The target is a 2'-5' RNA ligase family protein from Bacteroidota.

Target sequence: MNDAPLILTLMLDDASQQYFNQLRTAHFPPERNYLDAHLTLFHNLPAHEAQIVKDIEFAAINQTTMQLQIKAVKSIGSGVAFDIECMQLKQLHNYLQQLWQPWLIPQDKQKLWPHITIQNKVTHDAAMLLKAQLENDFESFEATGTGLALFEYRGGPWEFVREFKFGT

Starting nanobody, numbered sequentially along the chain: QVQLQESGGGLVQAGGSLRLSCAGSGRSLSTFTMAWFRQAPGKEREFVSSITSINNITVYRDSVKGRFTIARDNAANAVYLQMNSLKPEDTAVYYCAAQRNGSPEFYWGQGTQVTVSS

Folding the sequences together gives this model.
């Protein structure tokens, strides 16, 4: 549909993206796994507002790459996600959130909890087991945020639209 | 296609010990991550312990760490849970579960009752 809502995510460095993708492939139910691992900033942006794309372009060109702290493993009830800490990302999200207030759905007006889901749509028992396994030898590590990516929501799968790399 | 049968449950005094066994049939347990879960009356089922298929890495819920030991015996096609220093809060039905690599789904046993009296 030409009116499909837009989704905005943070792009990761290639090595980190591969790491999270491997975990998602291993632990997300394969018949429900339409997507690579991702960090969502906005879930439902209006498709026909040209100002949205302009604001993303401006924000990206004026943002340097970000260091993300992969801080912990968390349950999301029916799955598992990595908890992410990054002040620059929260500041960027808040900036865009203020610009887009009239267009945001309630979900996108909340304070950002940066996270990368590697498992969802499983039983609570499976999520508890995976969380316990990952926590057993977990050490915090870093990833790099390299840009923003825009997708169309297609009822399950996302269609890539455009990437916006951060400045150097 | 794997079938699991727990045994070894029963009534025991606080501070006592029990050893639960989980016998597998239909397929070798050697290729599964094996786990113990438990469910007390009126509570949700909770993770107790697991042991991986390849490296035998063991994991325990915090409240049982140091008291419970999971072990795999591939020759007997079985997994065990040694439960020491039992407490009334350990009272539950204990379930053995097998998880195949690449799948979040479990094959479940029928459960065995453990009752710890004070």
């Amino acid at each position: 549909m030409n009116d499909a809502p837009l989704i905005l995510t943070l792009m990761l460095d290639d090595a980190s993206q591969q790491y999270f993708n491997q975990l998602r492939t291993a632990h997300f139910p394969p018949e429900r796994n339409y997507l690579d691992a991702h960090l969502t900033l906005f879930h439902n942006l209006p498709a026909h507002e040209a100002q949205i794309v302009k604001d993303i372009e401006f924000a990206a060109i004026n943002q340097t790459t970000m260091q993300l702290q992969i801080k912990a493993v968390k349950s999301i009830g029916s799955g598992v996600a990595f908890d992410i800490e990054c002040m620059q990302l929260k500041q960027l999200h808040n900036y865009l959130q203020q610009l887009w207030q009239p267009w945001l759905i309630p979900q996108d007006k909340q304070k950002l909890w940066p996270h990368i889901t590697i498992q969802n749509k499983v039983t609570h028992d499976a999520a508890m087991l995976l969380k316990a396994q990952l926590e057993n030898d977990f050490e915090s590590f870093e990833a790099t945020g390299t840009g923003l990516a825009l997708f169309e929501y297609r009822g399950g799968p996302w269609e890539f639209v455009r990437e916006f790399k951060f400045g150097t | 296609q794997v079938q699991l049968q727990e045994s070894g449950g029963g009534l025991v005094q606080a501070g006592g010990s029990l050893r639960l066994s989980c016998a597998g049939s239909g397929r070798s347990l050697s290729t599964f991550t094996m786990a113990w879960f438990r469910q007390a009356p009126g509570k949700e089922r909770e993770f107790v312990s697991s042991i991986t298929s390849i490296n035998n890495i063991t994991v325990y819920r915090d409240s049982v760490k140091g008291r419970f030991t999971i072990a795999r015996d591939n020759a007997a096609n079985a997994v065990y849970l040694q439960m020491n220093s039992l407490k009334p809060e350990d009272t539950a039905v204990y379930y053995c579960a097998a998880q195949r690599n690449g799948s979040p789904e479990f094959y479940w046993g029928q459960g065995t009752q453990v009752t710890v009296s004070s």

All structures and outcomes below are model predictions, and none has been checked by experiment.

## Variant 1: V59A

The edit V59A shortened a valine in the nanobody's CDR2. The starting design, which served as the parent, had no reliable pose on the target, so no contacts could be assigned to V59.

For binding to the target, V59A was predicted to be detrimental. The variant had no reliable pose either, leaving the cause unclear, and the parent was kept.

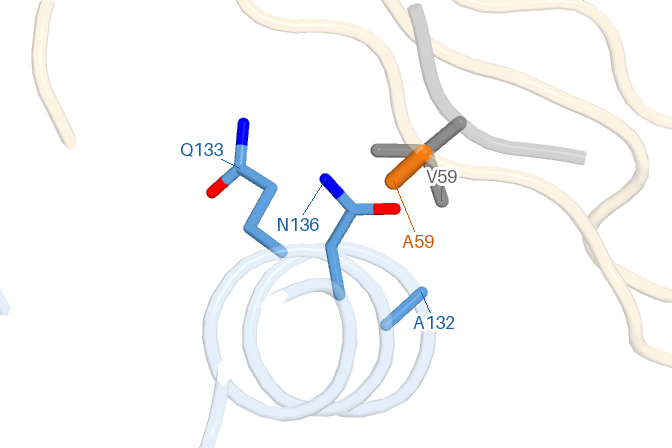
V59A near target A132, Q133 and N136, with the old side chain in gray, the new one in orange and target residues in blue. Dashes in these pictures mark polar contacts in a single prediction; the description keeps to bonds found in a majority of the models.

## Variant 2: S50P/V59P

S50P/V59P put prolines at two CDR2 positions whose partners on the target were still unknown.

Should the binder carry this pair, its affinity was expected to fall. The pose remained uncertain, and neither edit was retained. Proline restricts the backbone and lacks an amide hydrogen, so either one may have disturbed the strands flanking the CDR2 loop.

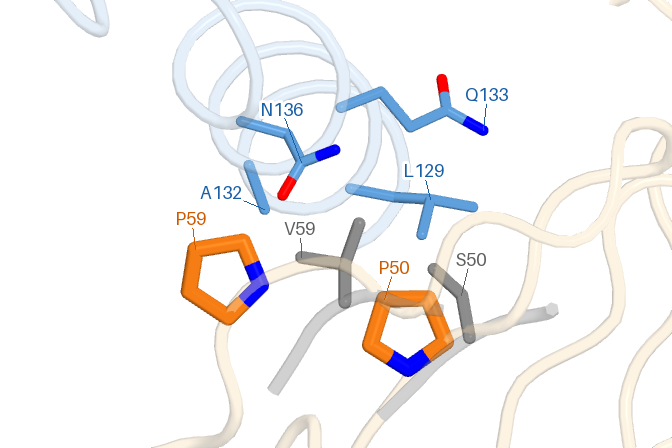
S50P/V59P near target L129, A132, Q133 and N136.

## Variant 3: P104V

P104V replaced a proline in CDR3, again with no dependable contacts to go by.

Where P104V was made, the modelled affinity climbed. A well-defined pose emerged, with V104 packed against target V122. Valine offers a branched nonpolar surface and a less constrained backbone, either of which may have helped this version of the loop settle. The variant became the parent.

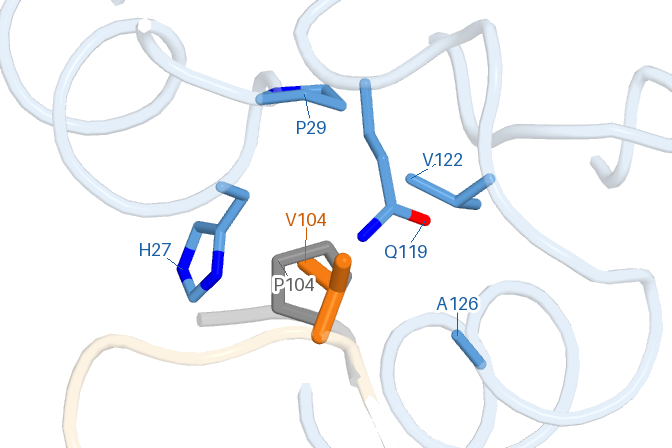
P104V with target H27, P29, Q119, V122 and A126.

## Variant 4: F106Y

F106Y added a hydroxyl to a CDR3 ring that lay against D125, A126 and L129 on a target helix.

Under F106Y, the predicted affinity moved sharply downward. The model could no longer place the binder reliably. The ring's surroundings may have offered the hydroxyl neither room nor a hydrogen-bond partner. The parent kept F106.

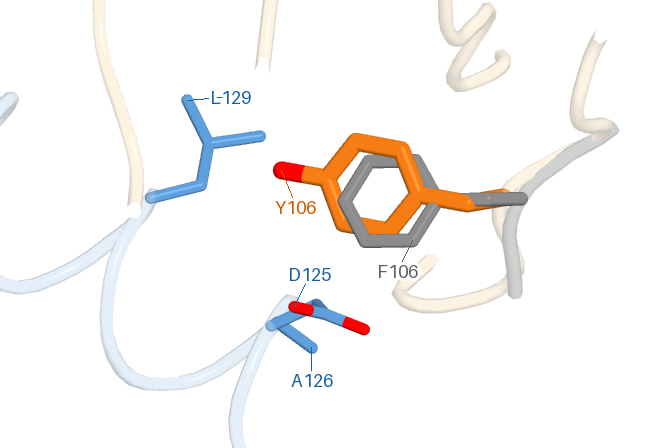
F106Y laid onto the parent's pose, with target D125, A126 and L129.

## Variant 5: S50D

S50D introduced a negative charge in CDR2, where the serine only grazed target L129.

With S50D installed, the nanobody was predicted to be a far inferior binder. Its pose became uncertain, and the edit was dropped. Aspartate is larger than serine and costly to strip of water, which probably made it a poor neighbor for a leucine.

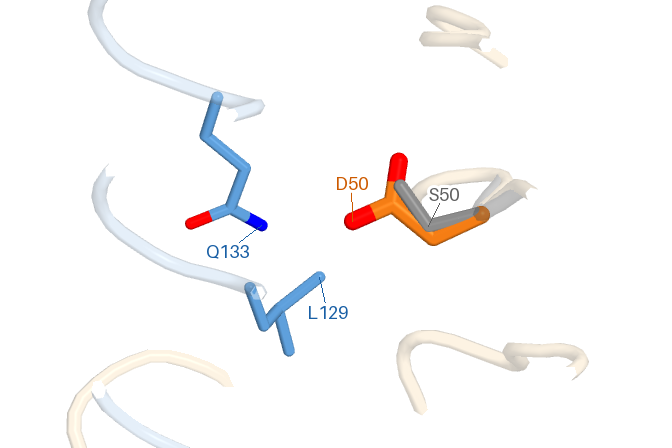
S50D laid onto the parent's pose, with target L129 and Q133.

## Variant 6: V59Y

V59Y enlarged a CDR2 side chain that, in the current parent, rested on target A132 and N136.

In the model, V59Y was strongly detrimental to binding. No dependable pose remained, and V59 stayed. Alanine had also fared worse here, though in the starting design. Together the results suggest a site suited to valine's size, with alanine filling too little and tyrosine too much.

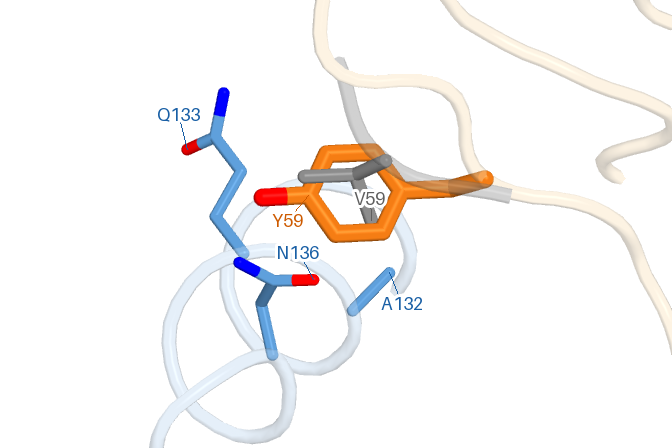
V59Y with target A132, Q133 and N136.

## Variant 7: I57T/Q99L

I57T/Q99L made a CDR2 position more polar and a CDR3 position less so. I57 had brushed target N136, while Q99 lightly touched target A126 and L129.

With both edits, the affinity was expected to hold roughly steady. T57 made no lasting target contact, and L99 only skimmed L129. Such marginal contacts probably contributed little, although opposing effects could have cancelled. The parent was unchanged.

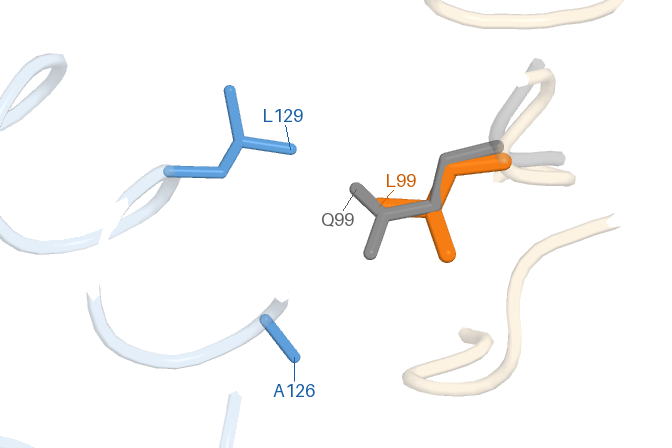
Q99L with target A126 and L129.

## Variant 8: N101L/F106L

N101L/F106L placed two leucines in CDR3. N101 had no persistent target contact, whereas F106 packed against target D125, A126 and L129.

Where this pair was introduced, the computed affinity climbed. L101 reached target A26, and L106 kept D125 and A126, while binder Q99 now packed against L129. Binder V104 traded its packing on target V122 for a backbone-to-backbone hydrogen bond with T123.

The loop seems to have resettled with an added nonpolar contact, but neither edit can be credited alone. Both were carried into the new parent.

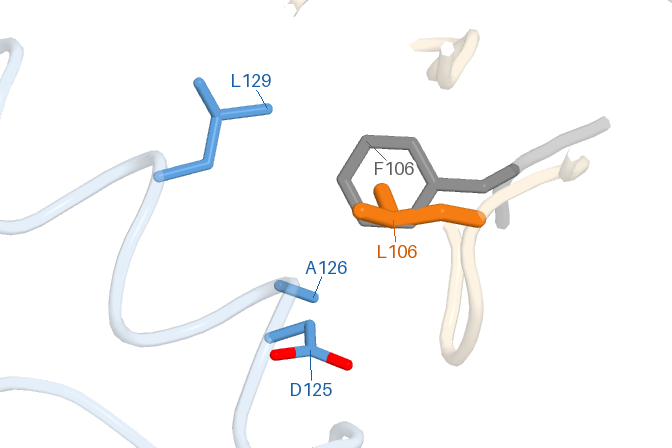
F106L with target D125, A126 and L129.

## Variant 9: L106S

L106S put a small polar residue in place of the leucine lying on target D125 and A126.

Under L106S, the modelled affinity moved steeply downward. The pose was no longer trustworthy, and L106 was retained. With phenylalanine and leucine accepted but tyrosine and serine disfavored, this position appeared to need a sizeable, wholly nonpolar side chain.

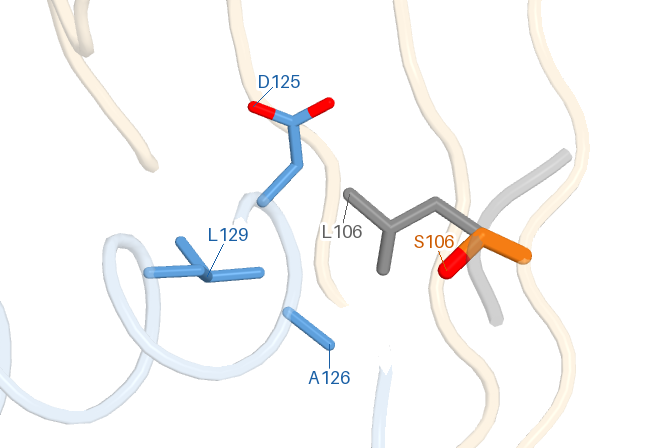
L106S laid onto the parent's pose, with target D125, A126 and L129.

## Variant 10: S50D

S50D was tried on the newer parent, in which S50 made glancing contact with target L129 and Q133.

Carrying S50D, the nanobody was predicted to be a much poorer binder. Once more it had no reliable pose, and the edit was discarded. The changes in CDR3 had apparently done nothing to accommodate a larger, charged group here.

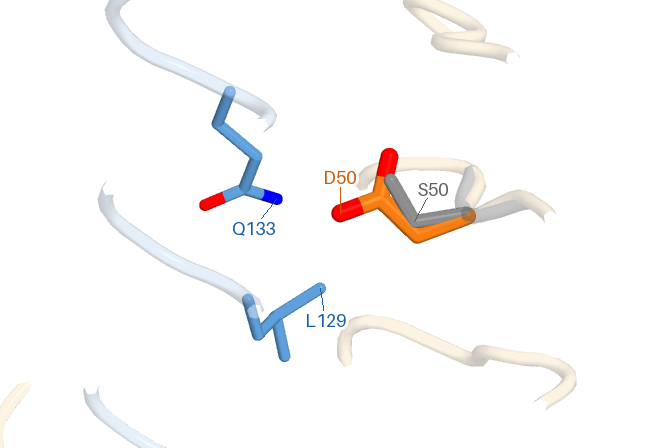
S50D laid onto the newer parent's pose, with target L129 and Q133.

## Variant 11: V104T/L106V

V104T/L106V altered two CDR3 residues. V104 packed against target P29 and shared a backbone hydrogen bond with T123, while L106 covered target D125 and A126.

For binding, the pair was predicted to be highly detrimental. The binder lost its defined pose, and the parent stood. Threonine puts a hydroxyl where valine has a methyl, and valine has less reach than leucine. Either edit, or both, could have weakened the nonpolar packing.

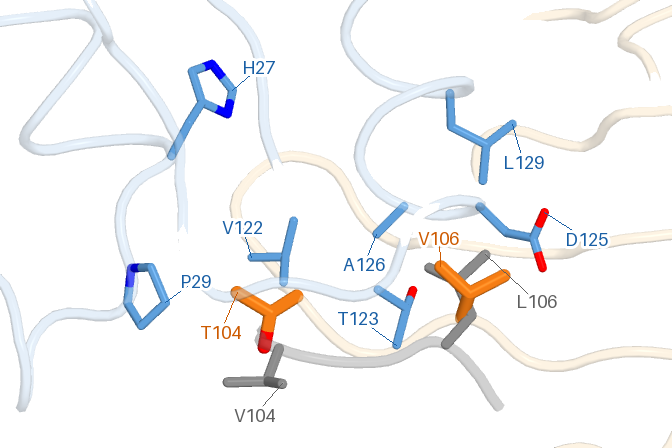
V104T/L106V with target H27, P29, V122, T123, D125, A126 and L129.

## Variant 12: V104P

V104P restored the original proline, replacing the valine that touched target P29 and bonded through its backbone to T123.

With proline back, the affinity was expected to stay about level. P104 packed against target P29 and V122 and kept the backbone hydrogen bond. Valine's earlier advantage thus seemed to depend on the rest of the loop: alongside L101 and L106, either compact nonpolar residue served. The parent kept V104.

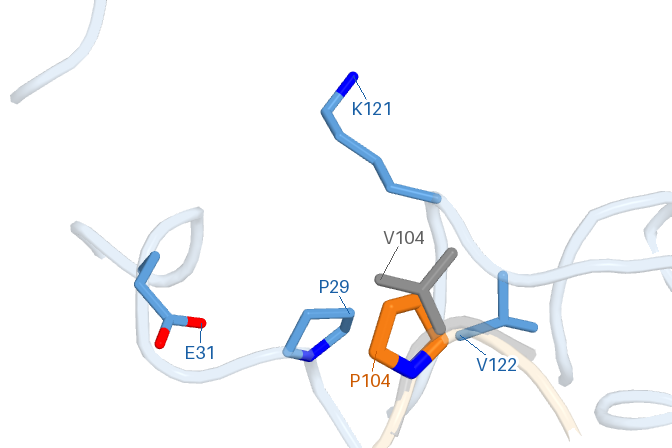
V104P with target P29, E31, K121 and V122.

## Variant 13: L101F/S103D

L101F/S103D added an aromatic ring and a negative charge to CDR3. L101 had rested on target A26, and S103 just reached target V122.

Where these edits were made, the predicted affinity dropped steeply. F101 still met A26 and D103 still grazed V122, but the binder's framework residue F37 lost its packing on target M128. The extra bulk or charge may have shifted the binder, though the local contacts do not explain so large a loss. Neither edit was kept.

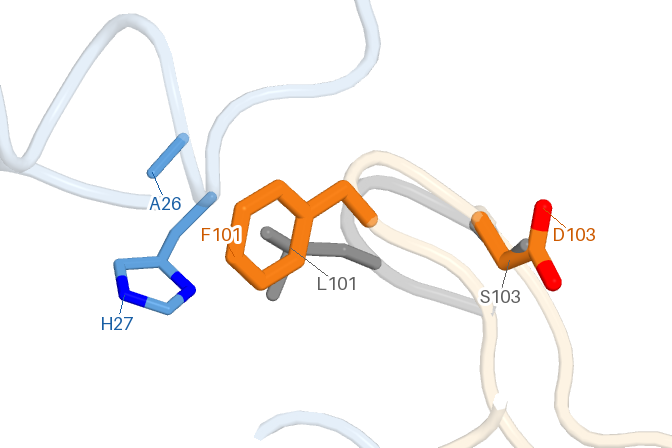
L101F/S103D with target A26 and H27.

## Variant 14: S50V

S50V placed a branched nonpolar side chain where the CDR2 serine lightly touched target L129 and Q133.

Under S50V, the computed affinity moved far downward. No reliable pose was found, and S50 stayed. Since uncharged valine fared badly too, charge could not be the whole problem at this position. Space may be tight, or the serine's hydroxyl may support the binder's own structure.

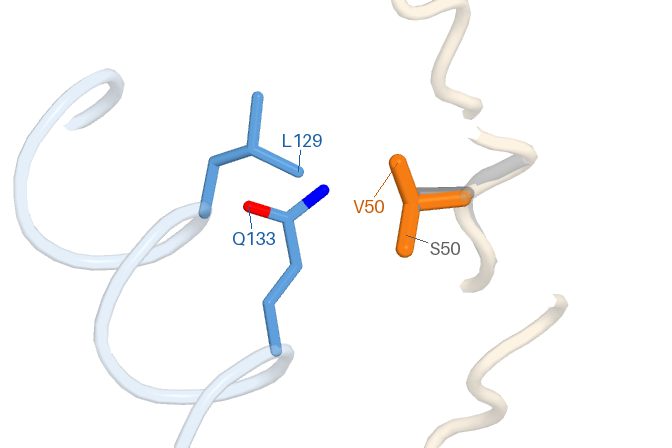
S50V laid onto the parent's pose, with target L129 and Q133.

## Variant 15: T31E

T31E introduced a negative charge in CDR1, at a threonine with no steady target contact.

With T31E installed, the nanobody was predicted to be a superior binder. Its E31 also stayed clear of the target, while binder V104 regained packing on target V122 and lost the backbone hydrogen bond to T123. The contacts do not account for the gain, which may have been indirect. The edit was carried forward.

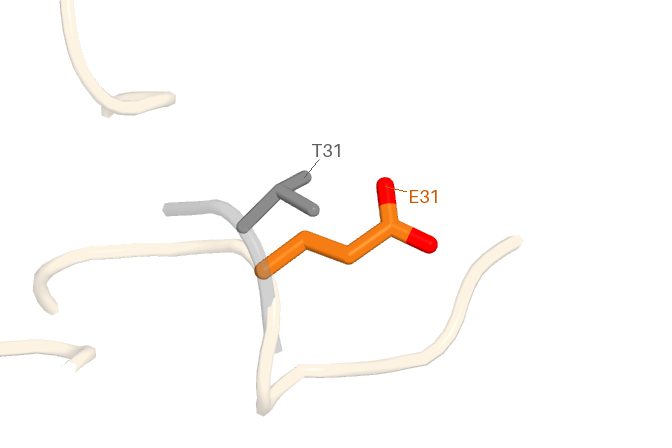
T31E, with no target residue close enough to be drawn.

## What the target wants from a binder

The best design carried T31E/N101L/P104V/F106L. It had a well-defined modelled interface and was predicted to bind far better than the starting nanobody.

Final sequence: QVQLQESGGGLVQAGGSLRLSCAGSGRSLSEFTMAWFRQAPGKEREFVSSITSINNITVYRDSVKGRFTIARDNAANAVYLQMNSLKPEDTAVYYCAAQRLGSVELYWGQGTQVTVSS

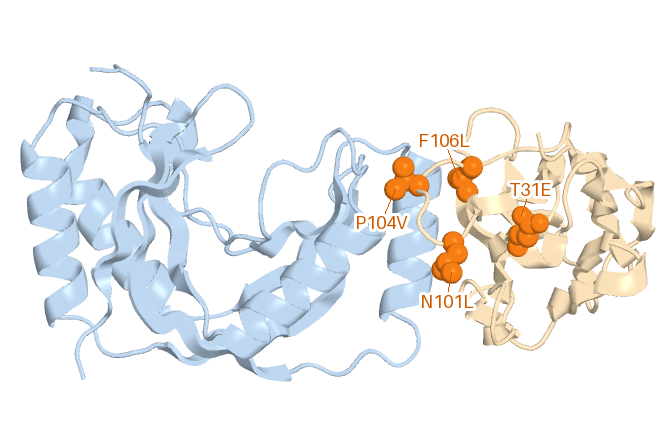
The final complex, with the target in pale blue, the binder in pale orange and side chains that differ from the start as orange spheres.

The predictions favor mostly nonpolar cover for the target helix running from D125 to A132. In CDR3, L106 packed on target D125 and A126, and Q99 on L129. In CDR2, V59 met target A132 and N136. The framework also took part, though it was never edited: F47 lay on target L129 and A132, F37 and W108 packed against D125, and R45 formed a salt bridge with that aspartate. Beside the helix, binder V104 covered target P29 and V122.

On the binder, the models favor leucine or phenylalanine at 106, valine at 59, serine at 50 and a compact nonpolar residue at 104, where proline matched valine once the leucines were present. Leucine at 101, adopted together with L106, and glutamate at 31, away from the interface, were also favored.

The predictions argue against hydroxyl-bearing side chains at 106, larger residues at 50, and shrinking or enlarging 59. They also disfavor S50P/V59P, V104T/L106V and L101F/S103D as pairs. A light contact did not mean a position was free to change: S50 scarcely touched the target, yet every variant that replaced it was predicted to bind worse.